# Mutating a nanobody against a cupin domain

The target was a cupin type-2 domain-containing protein from the TACK group.

Target sequence: MQVSKGPDPATVASNVYTLLMENDRVRVFDVHFKPGATAKMHWHPDHLGYVLKGGKLELTMKDGTINKLEVSTGKTFFLESQTHEAVNTGKTDVHLIVTELKR

Starting nanobody, numbered sequentially along its chain: QVQLVESGGSLVQPGGSLRLSCAASGRTSDISNMGWFRQAPGKEREFVAAIILDIGFTNYADSAKGRFTLSRDNTKNTVYLQMNSLKPDDTAVYYCAAILGLGSSLRRSSYDYWGQGTQVTVSS

In silico complex, binder last:
């Protein structure tokens, strides 16, 4: 079951998120932040990240909590469903593949 | 293949502060998350906070937000839980735990390794 809990990154953050493929199991994005780029507040279900080019991201969560991330090239991570805004606070591009999991 | 050792549990007064440490040893390269759970007498073990070691993303239980801060050292083998504004309700055994691979940091069943626990007591 997939229940949207907020704004779709493909719509509100299309400057950063490009849809690569979608089926009934997953939605996969190319996620590319130029320095200073902002992905406006958007919602994800449970999702995975794979870092193509690392750097510094700052996530502002829906409740106002700030997570300052340092993502490293070649690493994977799992994040639970959440709503956040993301900003590249570094001086170089940050590039990831994000895979959203459907139920 | 991973050992977790907690330290820093103590008796403190309400409003006080305490810093817990958890050191991981063994095959630590596969650890993706480290976190803290707590268990008060007669209650189930409950989530407190967790960090994704490779990226620094932290999750907090509602009861911990604004009062507790989870951090890690430069090696990413030790995590710290800074607990401020402690209340009697925070009295519990605090357990460090680790996830290998990928998994939800919020679910107790995701954690593959657990420490022995350290007692925190908050009383006037």
């Amino acid at each position: 079951m997939q229940v949207s809990k907020g704004p779709d990154p493909a719509t509100v953050a299309s400057n950063v998120y490009t849809l690569l493929m979608e089926n009934d199991r997953v939605r996969v994005f190319d996620v590319h932040f130029k320095p200073g780029a902002t992905a406006k507040m958007h919602w994800h279900p449970d999702h995975l990240g794979y870092v193509l080019k690392g750097g510094k991201l700052e996530l502002t969560m829906k409740d106002g909590t700030i997570n300052k991330l340092e993502v490293s090239t070649g690493k994977t991570f799992f994040l639970e469903s959440q709503t956040h805004e993301a900003v590249n606070t570094g001086k170089t591009d940050v590039h990831l593949i994000v895979t959203e999991l459907k139920r | 293949q991973v050992q977790l050792v907690e330290s820093g549990g103590s008796l403190v007064q309400p409003g006080g502060s305490l810093r817990l440490s958890c050191a991981a040893s063994g095959r630590t390269s596969d650890i993706s998350n480290m976190g803290w759970f707590r268990q008060a007498p007669g209650k189930e073990r409950e989530f407190v906070a967790a960090i994704i070691l490779d990226i620094g993303f932290t999750n907090y239980a509602d009861s911990a937000k604004g009062r507790f801060t989870l951090s890690r050292d430069n090696t990413k083998n030790t995590v710290y839980l800074q607990m401020n504004s402690l209340k009697p309700d925070d009295t519990a055994v605090y357990y460090c735990a680790a996830i290998l691979g990928l998994g939800s940091s919020l679910r107790r069943s995701s954690y593959d390794y657990w420490g022995q626990g350290t007692q925190v007591t908050v009383s006037s």

All structures and binding effects described here are computational predictions, not measurements.

## Design 1

The mutations p.Ile55Trp + p.Leu102Arg + p.Gly103Arg made computed binding fall sharply, and no reliable pose emerged. Originally, Ile55 in the binder's CDR2 loop had packed against target Val71 and Phe77, while CDR3 Leu102 lay against target Phe77 and Phe78. Extra bulk and charge plausibly suited this hydrophobic surface poorly. The starting nanobody remained the running best.

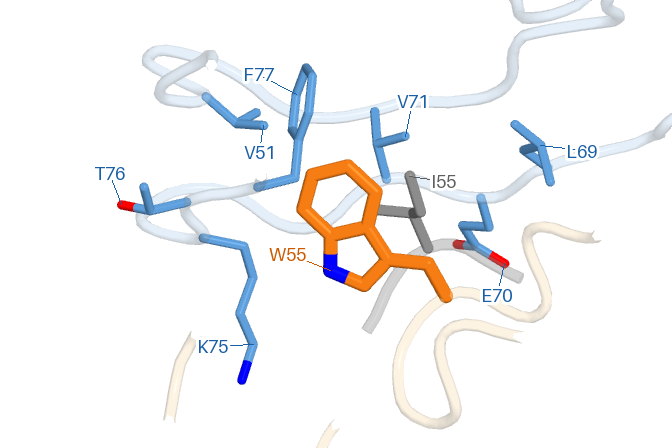
Binder p.Ile55Trp near target Val71 and Phe77, with the old side chain gray, the new one orange and target residues blue. Throughout, dashed lines are the polar contacts of just the one model drawn; the description keeps to bonds found in a majority of the models.

## Design 2

With p.Gly56Ser + p.Thr58Lys in CDR2, the binder outperformed the start in silico and became the running best. Ser56 only grazed the target, and Lys58 kept the backbone hydrogen bond to target Asn67 while losing threonine's side-chain bond. The gains lay elsewhere: binder Asp54 formed backbone hydrogen bonds with target Ser72, and binder Leu102 reached target Thr76. The loop may have settled into a better fit.

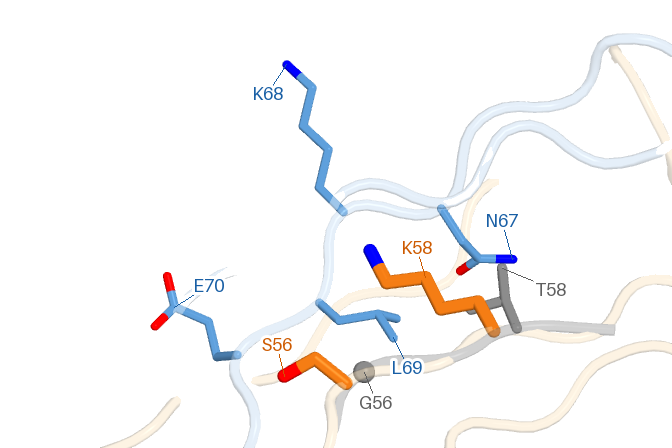
Binder p.Gly56Ser + p.Thr58Lys beside target Asn67 through Glu70.

## Design 3

The combination p.Ser56Gly + p.Lys58Thr + p.Ser105Ile was far inferior to the running best by the score. The two reversions restored the side-chain bond to target Asn67, but the bonds to target Ser72 disappeared. In CDR3, Ile105 lacked the hydroxyl through which serine had bonded to target Glu80. Either loss could have contributed.

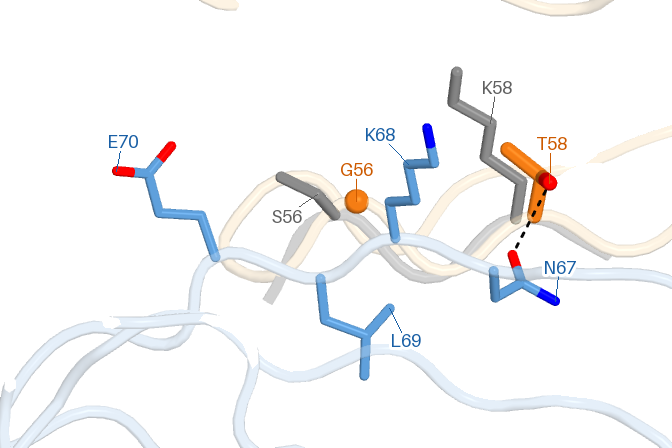
Binder p.Ser56Gly + p.Lys58Thr beside target Asn67 through Glu70.

## Design 4

After p.Asp54Asn + p.Lys58Thr + p.Leu106Arg, computed binding was essentially unchanged. Binder Asn54 added a hydrogen bond to the backbone of target Thr76, and Thr58 regained its side-chain bond to target Asn67. In CDR3, Arg106 contacted target Glu80 as leucine had, while Ser104 stopped packing there. The extra bonds brought no net benefit, and design 2 stayed the running best.

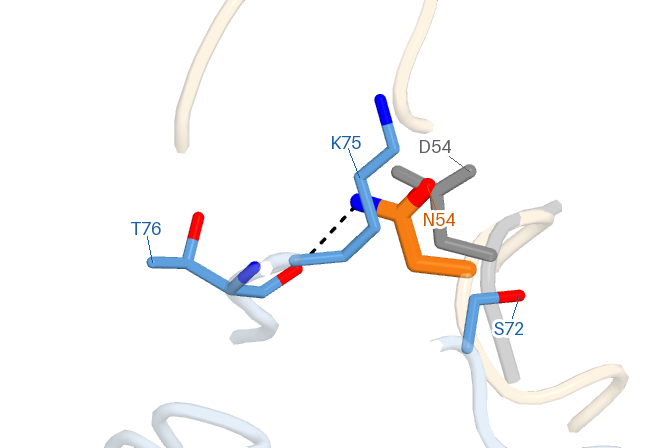
Binder p.Asp54Asn with target Ser72, Lys75 and Thr76.

## Design 5

The pair p.Asp54Asn + p.Ser56Asn was computed to be unfavorable. The two asparagines bonded to the target backbone, at Thr76 and Lys68 respectively, but binder position 54 lost its bonds to target Ser72 and its packing on Lys75. Asn54 had kept these in design 4, suggesting that its fit depended on its neighbors.

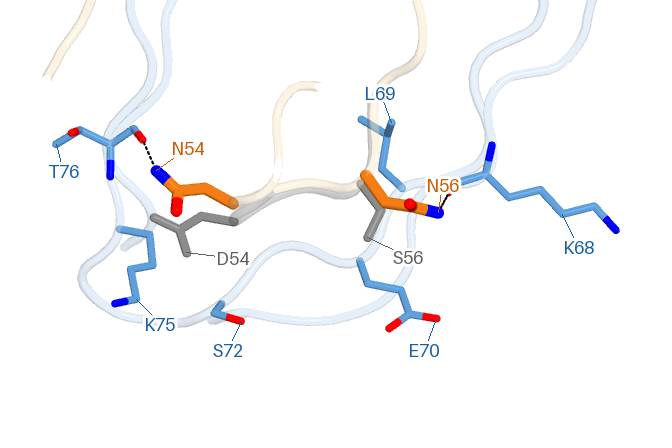
Binder p.Asp54Asn + p.Ser56Asn with target Lys68, Ser72, Lys75 and Thr76.

## Design 6

Carrying p.Asp54Gln + p.Ser56Phe, the binder underperformed in silico. Its Gln54 still leaned on target Lys75 but no longer bonded to Ser72. The new ring at binder position 56 packed against target Glu70, apparently too little compensation.

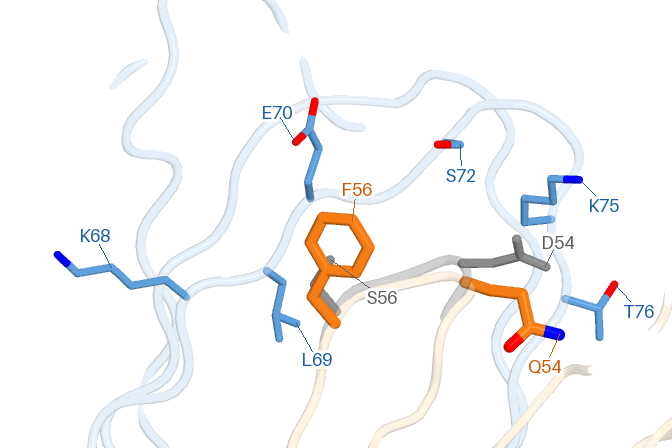
Binder p.Asp54Gln + p.Ser56Phe with target Glu70, Ser72 and Lys75.

## Design 7

With p.Ile52Val + p.Asp54Asn + p.Leu106Arg, computed binding went up, and all three were carried into a new running best. The shorter Val52 in CDR2 only brushed target Leu79, where isoleucine had packed, and binder Ile55 now reached that residue. Binder Asn54 held target Ser72 and added Thr76, since an amide can donate a hydrogen bond that a carboxylate cannot. Arg106 preserved the contacts with target Glu80.

Design 4 had shared the last two mutations without improving. Val52, the retained Lys58 or both therefore seemed to matter, although the contacts did not show why.

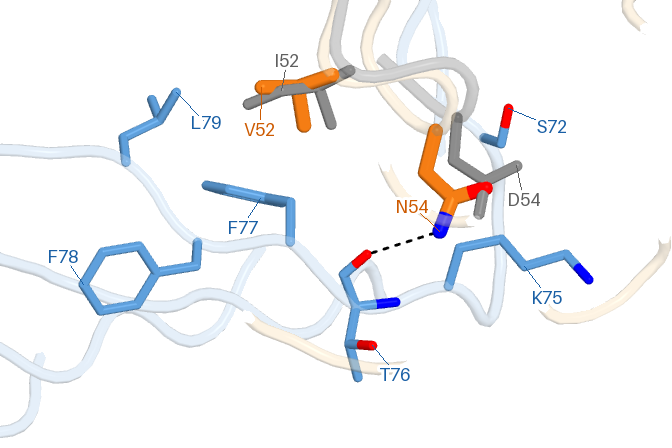
Binder p.Asp54Asn + p.Ile52Val with target Ser72, Thr76 and Leu79.

## Design 8

The mutations p.Val52Met + p.Ser56Pro were computed to be strongly unfavorable. Binder Met52 packed against target Phe78 and Leu79, and Pro56 made only glancing contact, but Asn54 lost its hold on target Ser72 and Lys75. Methionine's length or proline's rigid backbone may have displaced the loop.

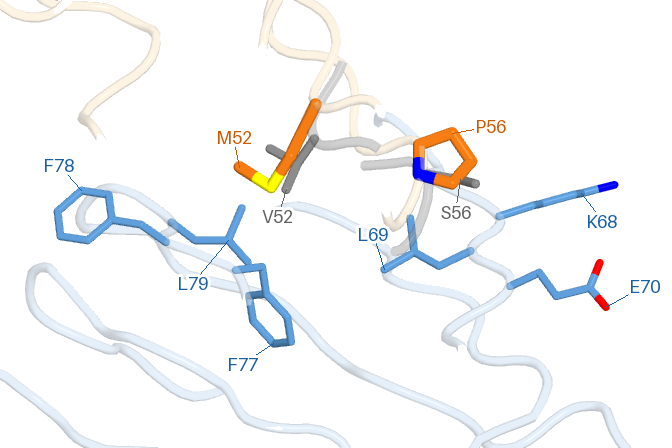
Binder p.Ser56Pro + p.Val52Met with target Leu69, Glu70, Phe78 and Leu79.

## Design 9

For p.Val52Ser + p.Asn54Tyr + p.Ser104Ile, computed binding dropped steeply. Binder Ser52 retained only a faint contact with target Phe77. Tyr54 kept the bonds to target Ser72 but not Thr76, and Ile104 packed much as serine had but could not hydrogen-bond to target Glu80. A polar group had been placed by a hydrophobic patch and a hydrophobic group by a carboxylate, two plausible mismatches.

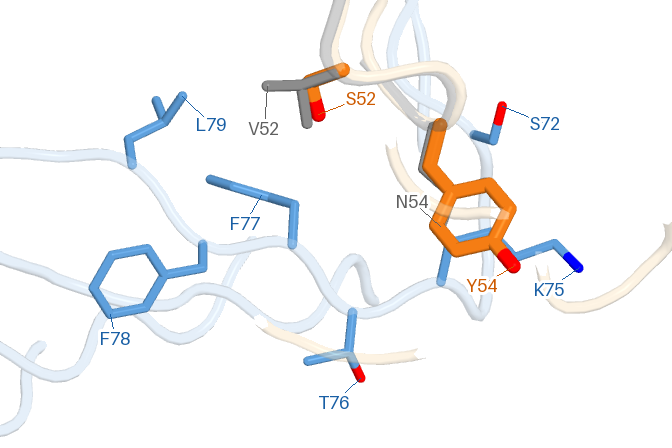
Binder p.Asn54Tyr + p.Val52Ser with target Ser72, Lys75, Thr76 and Phe77.

## Design 10

The variant p.Ile55Leu + p.Leu102Phe was inferior by the score. Binder Leu55 reproduced isoleucine's contacts, whereas Phe102 kept target Phe78 but traded Thr76 and Phe77 for Leu48. Shape probably mattered here as well as hydrophobicity, though neither mutation was tested alone.

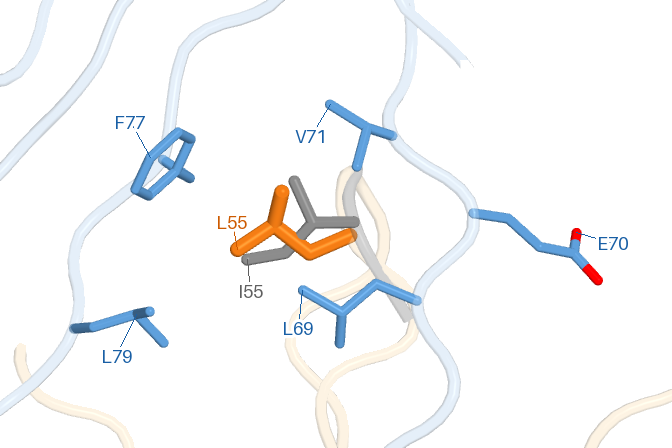
Binder p.Ile55Leu against target Val71, Phe77 and Leu79.

## Design 11

With p.Asn59Ala + p.Leu102Ala + p.Ser104Glu, the binder underperformed the running best in silico. Its Ala59, in CDR2, lost a marginal contact with target Glu80, and Ala102 gave up nearly all of leucine's packing. Binder Glu104 brought a negative charge close to target Asp46, a likely repulsion. The side chains at binder positions 104 and 105 both stopped bonding to target Glu80.

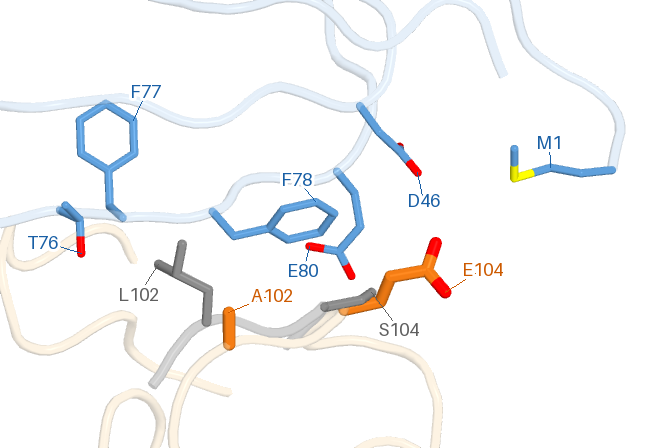
Binder p.Ser104Glu + p.Leu102Ala with target Asp46, Phe78 and Glu80.

## Design 12

The set p.Asn54Lys + p.Phe57Ile + p.Ser105Lys proved far inferior by the score and gave no trustworthy pose. Binder Phe57, in CDR2, had nestled among target Leu59, Met61, Asn67, Leu69, Leu79 and Gln82, a site isoleucine might underfill. Binder Lys54 would also have approached the like-charged target Lys75, and Lys105 removed a hydroxyl that had bonded to target Glu80.

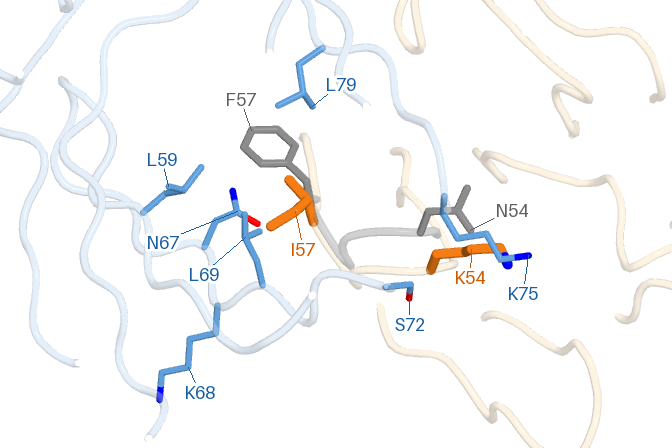
Binder p.Phe57Ile + p.Asn54Lys laid onto the earlier design's pose, near target Leu59, Leu69, Lys75 and Leu79.

## Design 13

Computed binding went far down with p.Ser56Asn + p.Ser104Asp, and the complex could not be modelled with confidence. Binder Ser56 had scarcely touched the target, but Ser104 had hydrogen-bonded to target Glu80. Aspartate there would face both that residue and target Asp46, making repulsion a reasonable explanation.

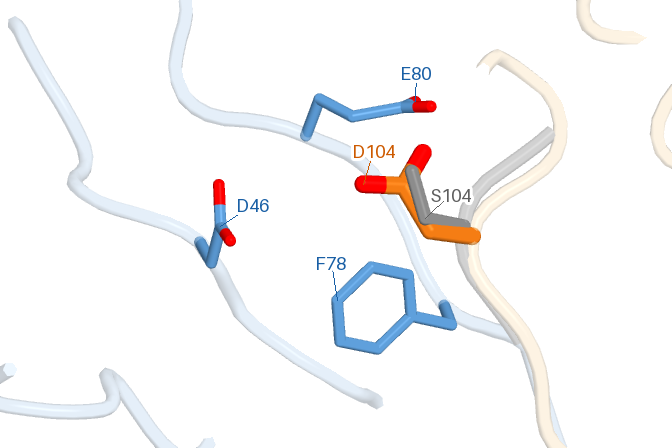
Binder p.Ser104Asp laid onto the earlier design's pose, near target Asp46, Phe78 and Glu80.

## Design 14

The binder bearing p.Val52Tyr + p.Asn54Asp + p.Gly103Asp underperformed by a wide margin in silico. Its Tyr52 packed on target Phe77 and Phe78 and bonded to the Thr76 backbone, while Asp54 retained only target Lys75. Asp103, like glycine, merely skimmed target Phe78. Because Asp54 had bonded to target Ser72 in design 2, the bulky tyrosine may have pushed the loop away.

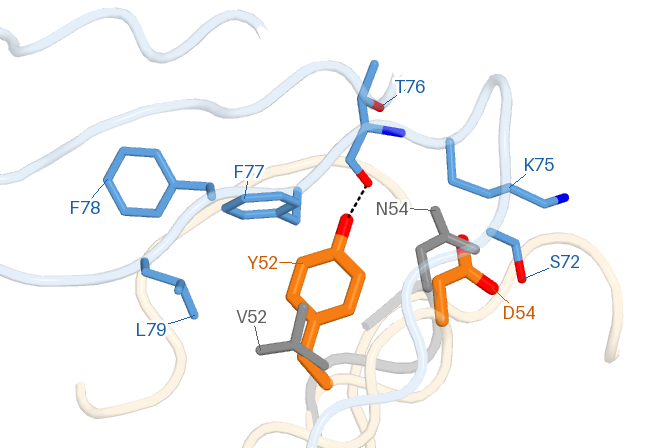
Binder p.Asn54Asp + p.Val52Tyr with target Ser72 and Lys75 through Phe78.

## Design 15

Together, p.Phe57Leu + p.Leu102Arg + p.Arg106Asn were computed to be highly unfavorable, leaving no dependable pose. The binder lost the ring that had lain among target Leu59, Met61 and Leu69, and gained a charge where Leu102 had met target Phe77 and Phe78. Asparagine might have preserved Arg106's backbone bond to target Glu80, so the hydrophobic sites were the likelier causes.

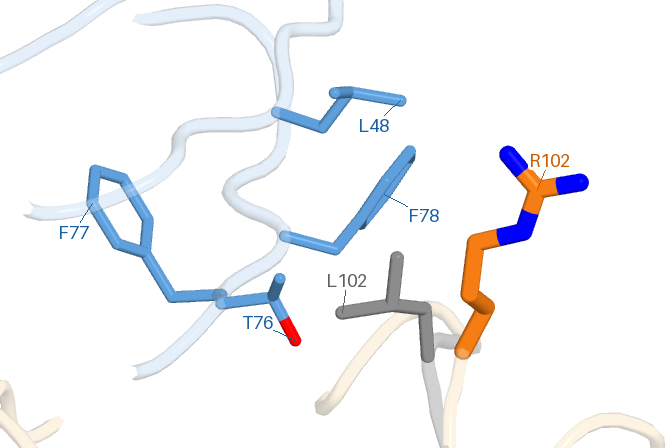
Binder p.Leu102Arg laid onto the earlier design's pose, near target Leu48, Thr76, Phe77 and Phe78.

## Design 16

The combination p.Asn54Tyr + p.Ser56Asn + p.Lys58His was superior by the score and replaced design 7 as the running best. Binder Tyr54 gave up the bond to target Thr76 but held Ser72 and Lys75. Asn56 bonded to the backbone of target Lys68, and His58 kept the backbone bond to target Asn67. In CDR3, Leu102 added packing on target Leu48, while Ser104 lost its packing on target Glu80.

Tyr54 and Asn56 had each appeared in poorer designs, so their value may have depended on context. Unlike design 5, this one reached target Lys68 without releasing Ser72.

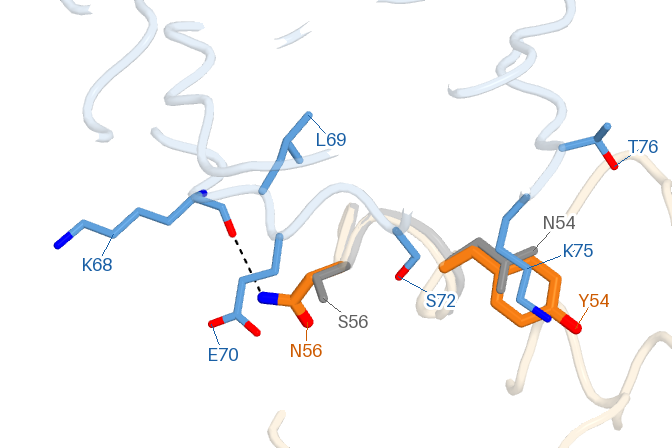
Binder p.Asn54Tyr + p.Ser56Asn with target Lys68, Ser72, Lys75 and Thr76.

## Design 17

With p.Leu102Gly + p.Gly103Phe + p.Ser105Leu, computed binding fell far below the running best. Binder Gly102 abandoned the packing on target Leu48 and Thr76 through Phe78, and Phe103, barely reaching Phe78, did not replace it. Leu105 lost the backbone bond to target Glu80, and binder Asn59 lost its bond there too. Both the hydrophobic and polar contacts of CDR3 had eroded.

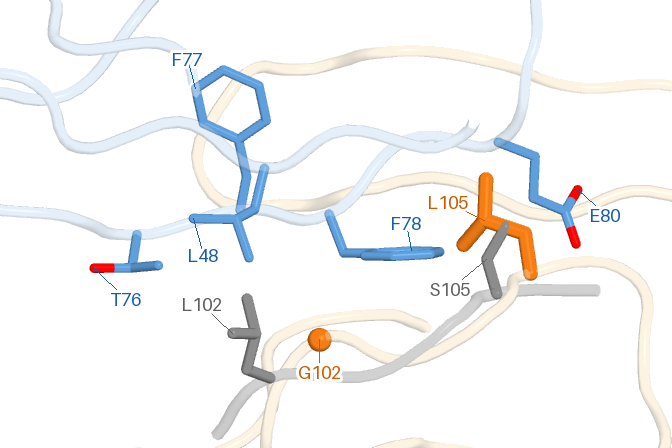
Binder p.Leu102Gly + p.Ser105Leu with target Leu48, Phe77, Phe78 and Glu80.

## What the predictions favored

Design 16 was the overall best, far superior to the start by the score and with a confidently predicted interface. It carried p.Ile52Val + p.Asp54Tyr + p.Gly56Asn + p.Thr58His + p.Leu106Arg.

Final sequence: QVQLVESGGSLVQPGGSLRLSCAASGRTSDISNMGWFRQAPGKEREFVAAIVLYINFHNYADSAKGRFTLSRDNTKNTVYLQMNSLKPDDTAVYYCAAILGLGSSRRRSSYDYWGQGTQVTVSS

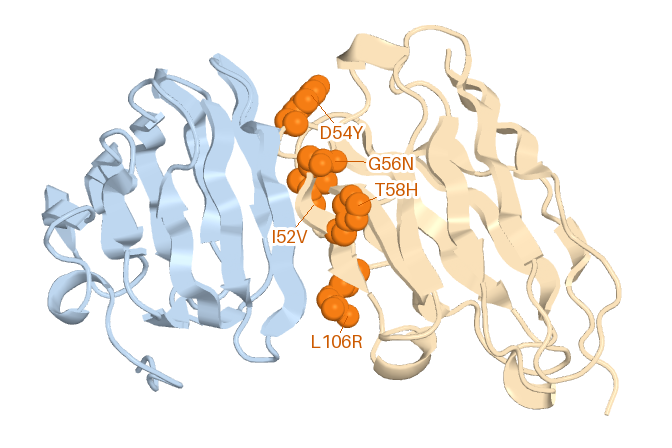
The whole final complex, with the target pale blue, the binder pale orange and side chains differing from the start as orange spheres.

The predictions favored a CDR2 whose backbone at positions 54, 55 and 58 bonded to target Ser72, Glu70 and Asn67. Side chains at 54 and 58 could vary, and serine or asparagine served at 56. Hydrophobic packing came from binder Ile55 on target Val71, Phe77 and Leu79, aromatic Phe57 among target Leu59, Met61 and Leu69, and Leu102 against target Leu48, Phe77 and Phe78. A compact aliphatic residue suited binder position 52.

Around target Glu80, the predictions favored binder Asn59, small polar serines at 104 and 105, and backbone bonds from 105 and 106. Framework Lys65 supplied a salt bridge to target Asp63.

Since mutations always came in groups, the things to avoid remained inferences: bulk at binder position 52, replacing Phe57 or Leu102, acidic or hydrophobic residues at 104, large side chains at 105, and any new contact bought by losing the backbone bonds to target Ser72.